Mutations in a minibinder against Baseplate protein J-like domain-containing protein

The target is a Baseplate protein J-like domain-containing protein from Sphingomonadales.

Target sequence: MVGSIASSPAVDLSTLPAPVLVDQPDYETRLAGKIARLVAQMPAFTALVESDPAILLLEADCYDEVVLAQAFNDAARGMLLAFAAGANLDQLGALMDVPRLVVAQATGTTPAVMESDTAFRQRIQLAPHSFSVAGPELAYVFHARSAHGDVADATAISPSPGEVVVTVLSASGTGVPAPAVIAAVEAVLQGDVRPLTDHVTVQPAQLVNFTVEARLFVFAGPDQGLILATAQASVAAHLAEVRKLGRDVARSALVAALHVGNVQRVELLQPAADVAIDFSQVATATSVSVSIAGTEL

Starting binder sequence: MEERIRRLRRALREDYAYERQLQREKRMFLRNARGHERGRRKIRAFYNFMLFEIRLIIAFTTLELRYNERAYRLVQRLRHQ

In silico complex, binder last:
């Protein structure tokens, strides 16, 4: 089997539903439960008017509970690896001795560019592989991504016994890494981290260009501009998510991304076929054109 | 109230599935890191923290489910009086 980052044993936790810590606030349901409890404790209580002091007290109590439940939910989400950001994510990385990397150093008035939360989360998820005694392909991927902050993605495959080919995607420019980035990755991978018998070759990513052209048919309604903007944002997010080495661009996934609320039908004109991508390549959308072509009932 | 109870039951099933996946991952990485004691300590700390988080979530979701089931039964009892 050719190793790819898509076959990682670690689950991409960012795509799973968040675990429910406290159910989303529902004031009316909680108030009904509180009133039922009051009536059960005071069977003679029959006044259910809005101005009753007991009802007003339960309403205030219910509101406070809803606010606290939401605050707990928000805090707990900030601690989960799938949703943690900023400093919280840094603390999770520290458990594996994985620091956030610098992508570009600070210059005069320009602050340093730091590794994104998305890239950092992925490296944290890969870090357990670095301790494997078998030296799996994902250990090479972890070390390549950790060798230089400009490494946005890496793949490792073994085309034959004792041979390892590592491909590097840059976070900057077109995605083709500068020679200095390649040299930094080579220095790490050809040093202490590789098994003694492996010959490691490091190469830059190859770009495979494509275009997206789509027409949307929307249900009649007042705000087609919002529908278009939502579809454009959704497909842009999808294209960013699939900008990875070895990740095919599927027509069906593009259609699904464009099929936002109030869209009846999506007509995808380009790409005419799925964009097939191997471990050494990354699909690059050179243009994205989405338009509303008509109204459906 | 019935829809909220159904959502909570579904959420609890998903939480347990997430916990089981974390346990499987922990076992796999500890197995793959045999002989690397420093790495195994880091893996244990990392996964034990994540398991603690999901177990806390399961505990609170369970309590919320029980509260809603009891409230639902009380509301139904009052409607039959």

All structures and binding effects described here are computed predictions, not measurements.

1. D15Q/F46V is expected to hurt binding relative to the starting design. Q15 keeps the hydrogen bond to the backbone of target V20 but loses target P19. F46 lies against target L95, M96 and I124, whereas valine reaches only M96 and F131. Poorer filling of this hydrophobic patch may contribute, although the two mutations are not separated.

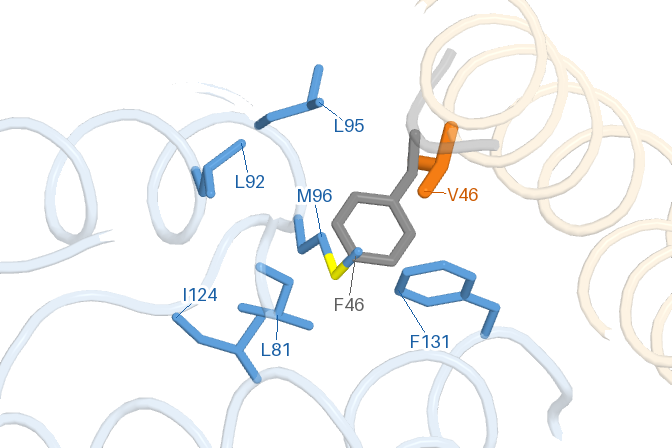
F46V near target L95, M96, I124 and F131, with the old side chain gray, the new one orange and target residues blue. The close-ups each come from a single predicted structure, whose polar contacts are dashed; the description keeps to bonds found in a majority of the models.

2. F29M/Y47L leaves predicted binding about the same and is not carried forward. Methionine retains the contacts of F29 with target P128 and H129 and adds L13, while Y47 only grazed P128. Elsewhere, binder N32 loses its backbone hydrogen bond to target V133, binder A33 leaves target F131, and binder F46 leaves target L95. These three losses therefore need not signal a worse design.

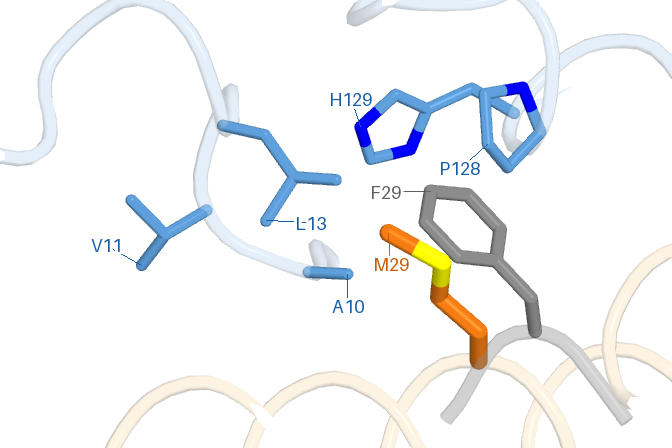
F29M beside target L13, P128 and H129.

3. For F29L/Y67W, the predicted effect is negative. L29 still meets target P128 and H129, but W67 hardly reaches target R37, against which the tyrosine rested, and the binder shifts. The larger ring may fit poorly, though either mutation could be responsible.

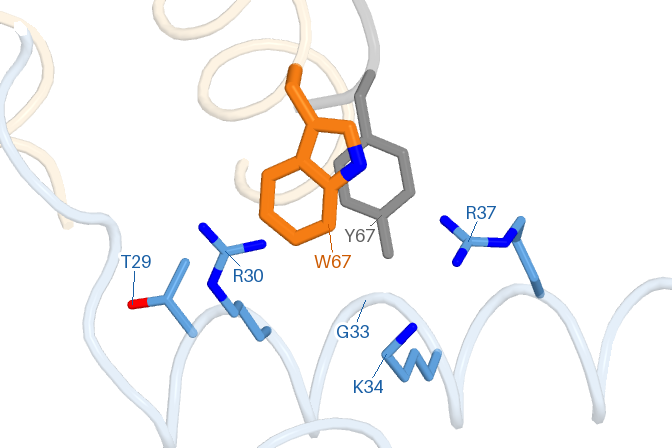
Y67W with target R30, G33, K34 and R37.

4. L8N/F46W is expected to hurt greatly. Originally, L8 contacts target D23, and F46 sits among target L95, M96 and I124. The mutant cannot be placed reliably on the target, so its contacts are unknown. Crowding by tryptophan and loss of the leucine's nonpolar surface are both plausible causes.

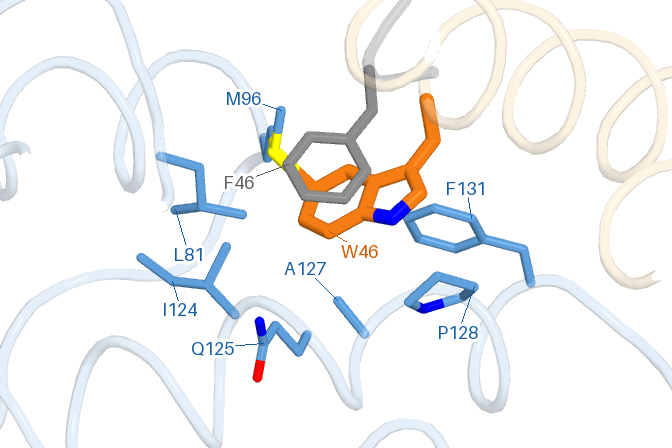
F46W among target M96, I124, P128 and F131.

5. A71L has a strongly negative predicted effect. A71, in the binder's second helix, lightly touches target G33, and the leucine version yields no dependable complex. The two helices probably approach too closely here to admit a larger side chain.

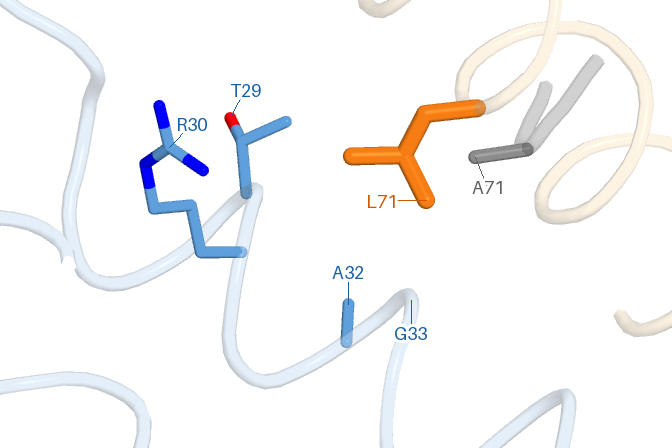
A71L next to target T29, R30, A32 and G33.

6. The predicted effect of R7Q/D15S is negative. Q7 gives up the salt bridge to target D23. S15 loses both the contact with target P19 and the hydrogen bond to V20, and merely brushes L16 and P17 as the binder adopts a different placement. These polar links may help position the first helix.

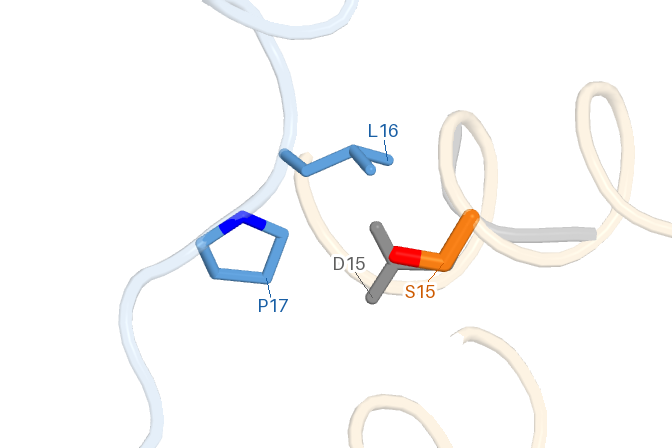
D15S near target L16 and P17, with the old binder laid onto the new pose.

7. I57H is expected to hurt severely. I57, midway along the second helix, nestles against target L21 and L80, while histidine leaves the binding arrangement uncertain. A rigid, polar ring is likely a poor partner for two leucines.

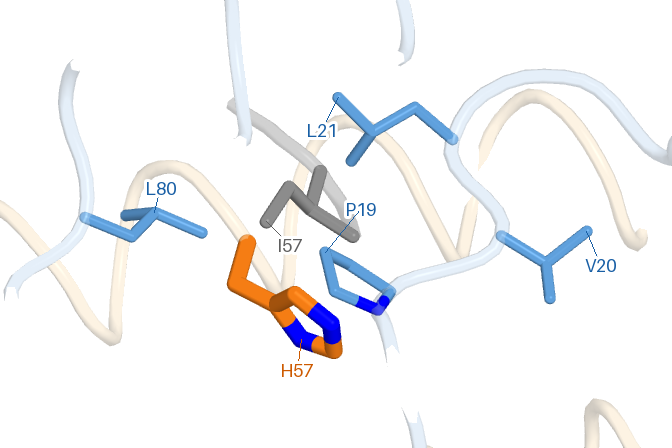
I57H beside target L21 and L80.

8. With I57M, the predicted effect is negative, though less so than with histidine. Methionine keeps both target L21 and L80, so the contacts do not readily explain the decline. Together, the two substitutions suggest that the site prefers the compact, branched shape of isoleucine as well as its hydrophobicity.

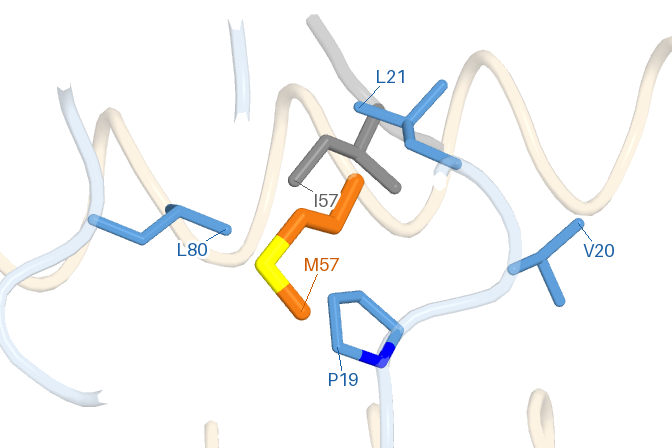
I57M with target P19, V20, L21 and L80.

9. E64D has a large negative predicted effect. E64, in the second helix, forms a salt bridge with target R30, and no trustworthy placement emerges for the mutant. Aspartate keeps the charge but is one methylene shorter, which suggests that reach matters.

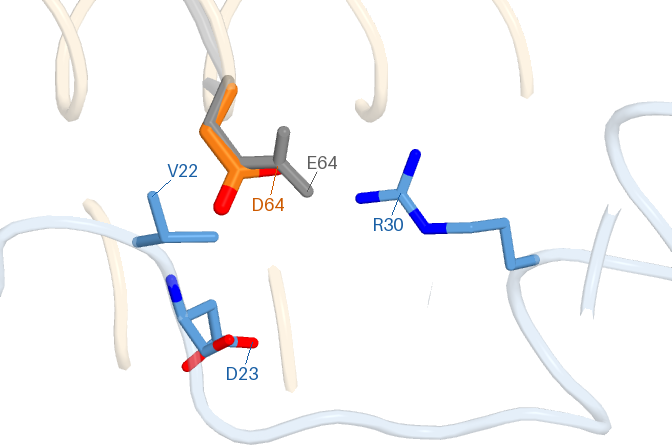
E64D near target V22, D23 and R30, with the mutant laid onto the earlier design's pose.

10. A33G is expected to hurt substantially. The methyl group of A33, late in the first helix, rests on target F131, and the glycine mutant has no well-defined binding mode. Glycine removes that group and also favors helix less, so local fraying may contribute.

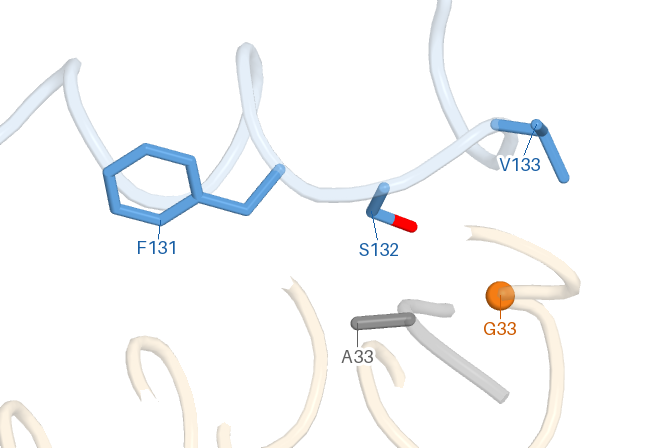
A33G alongside target F131, S132 and V133.

11. For N32V, the predicted effect is negative. The backbone of N32 hydrogen-bonds to that of target V133, whereas V32 only skims target S132. A β-branched side chain may distort this end of the helix, but mutant 2 lost the same bond without a net penalty, so the explanation is incomplete.

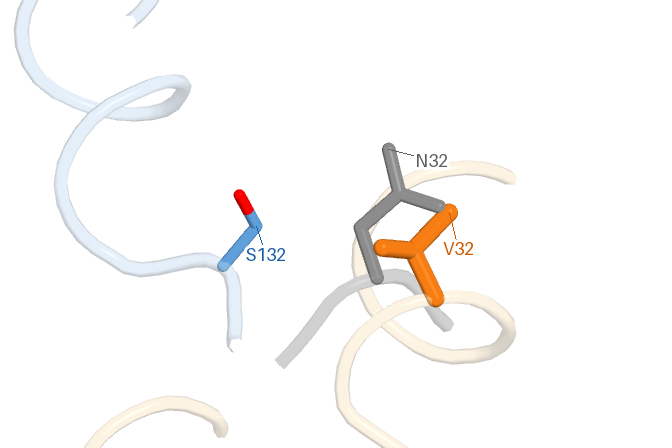
N32V next to target S132.

12. G39A is expected to hurt. Both glycine and alanine make only marginal contact with target F131 from early in the second helix, and the losses elsewhere match those in mutant 2. The contacts offer no clear cause.

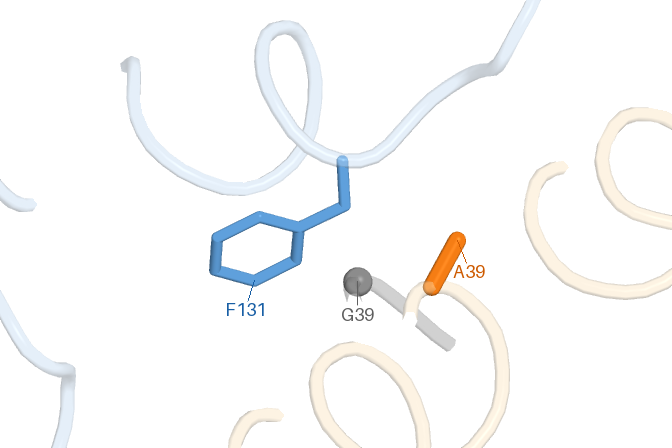
G39A beside target F131.

13. M1E/F29W has a negative predicted effect. In the starting design, the terminal M1 touches target T29, and F29 covers target P128 and H129. The mutant's position is too uncertain to assign contacts, and either the new charge or the bulkier ring could be at fault.

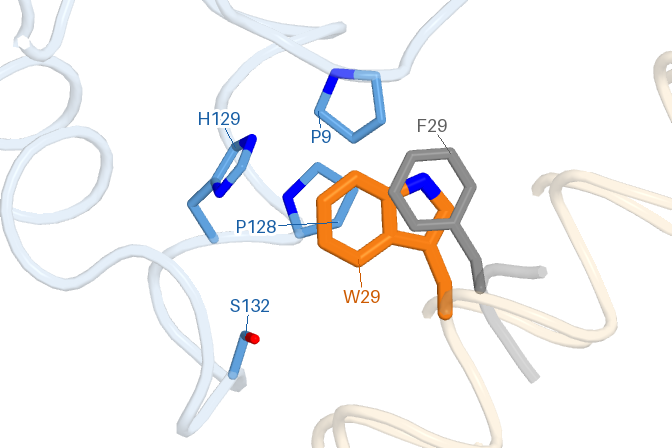
F29W with target P9, P128, H129 and S132.

14. D15V/K42L is expected to hurt greatly, and no reliable complex is obtained. Valine has no polar side chain to take over the hydrogen bond from D15 to target V20. K42 lies along target M96 and F131 and pairs its charge with D97, a salt bridge that leucine cannot form. Either loss may matter.

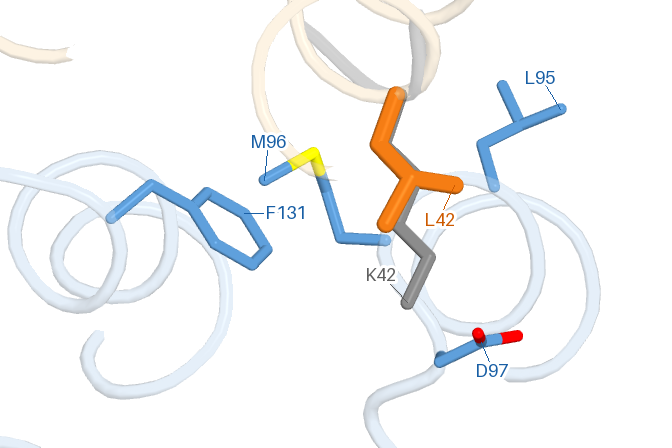
K42L near target M96, D97 and F131, with the mutant laid onto the earlier design's pose.

15. The predicted effect of Y18R/R38K is negative, and the starting sequence remains the best design so far. R18 keeps the contact with target L16 and adds a hydrogen bond to the backbone of target P17. K38, however, loses the salt bridge to target D97 despite keeping its charge. That loss may outweigh the new bond, although neither mutation is tested alone.

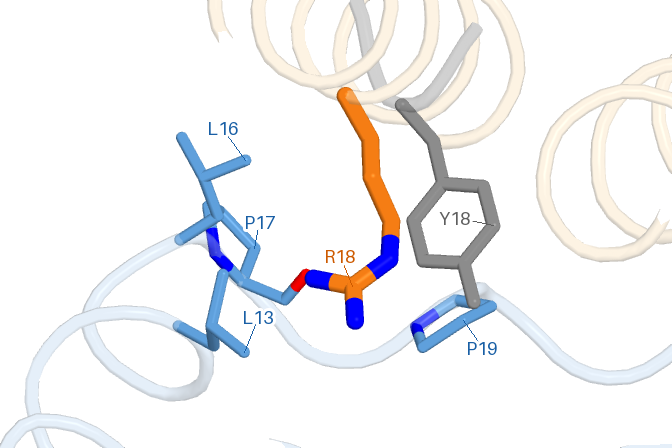
Y18R among target L13, L16, P17 and P19.

16. A17R/M50Q is expected to help, and both mutations are carried forward into the best design so far. In the second helix, M50 leans on target L81, whereas Q50 hydrogen-bonds to its backbone. Position 17 goes from no consistent contact to a glancing one with target L16 and P17. Binder Y18 gains target L80 and A82, while binder M1 loses target T29. Satisfying a backbone polar group within a hydrophobic patch is a plausible benefit, but the credit belongs to the pair.

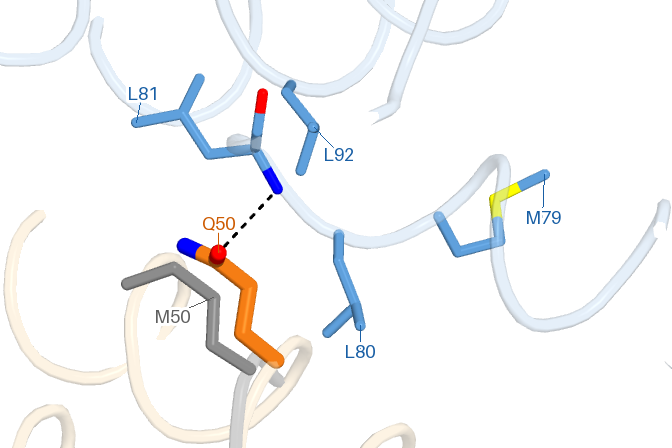
M50Q with target M79, L80, L81 and L92.

17. E53G, added to A17R/M50Q, has a positive predicted effect and is kept. E53 presses against target A76, M79 and L80, all nonpolar, while glycine scarcely touches them. The binder shifts, bringing its F52 onto target M79, its R4 onto target D26 and its M1 back onto target T29. Removing a charged side chain from this surface probably avoids the cost of burying it and lets the helix settle.

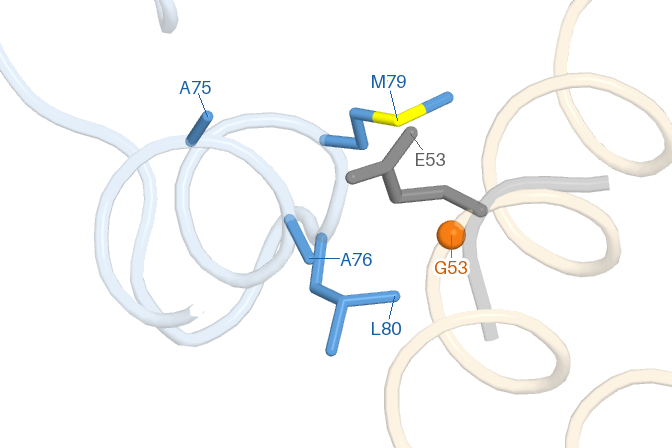
E53G facing target A75, A76, M79 and L80.

The best design overall is A17R/M50Q/E53G, which is predicted to bind far better than the starting design.

Final binder sequence: MEERIRRLRRALREDYRYERQLQREKRMFLRNARGHERGRRKIRAFYNFQLFGIRLIIAFTTLELRYNERAYRLVQRLRHQ

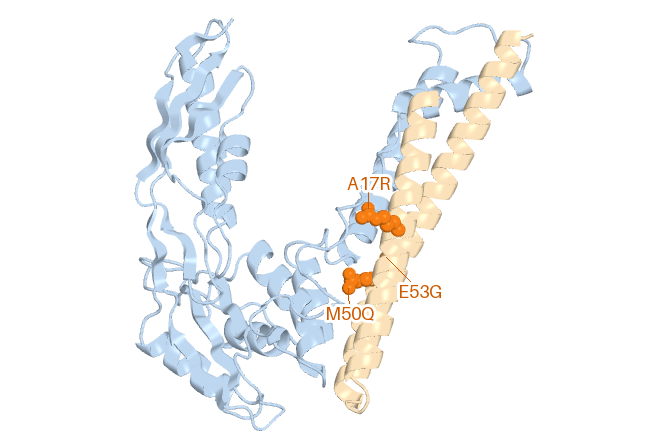
The final complex, with the target pale blue, the binder pale orange and the side chains changed by A17R/M50Q/E53G as orange spheres.

The predictions favor a binder whose second helix presents a long hydrophobic face. In the final model, binder F46 and F49 cover the patch around target L92 and L95, binder F52 meets target M79, and binder I57 and F60 lie near target V22, F72 and A76. Isoleucine is preferred at position 57 over methionine and especially histidine. Within this face, the favored design has a glutamine at 50 that bonds to the target backbone, introduced together with R17, and glycine instead of glutamate at 53. On the first helix, F29 covers target P128 and H129, where methionine also appears tolerable.

Salt bridges flank these contacts: binder R4 and R7 with target D23, binder K42 with target D97, and binder E64 with target R30. The predictions favor keeping these pairs, including the full length of glutamate at 64. They disfavor enlarging binder G39 or A71, reducing A33 to glycine, and placing valine at 32. Replacements of binder D15 or F46 also fare poorly, although they are seen only alongside other mutations.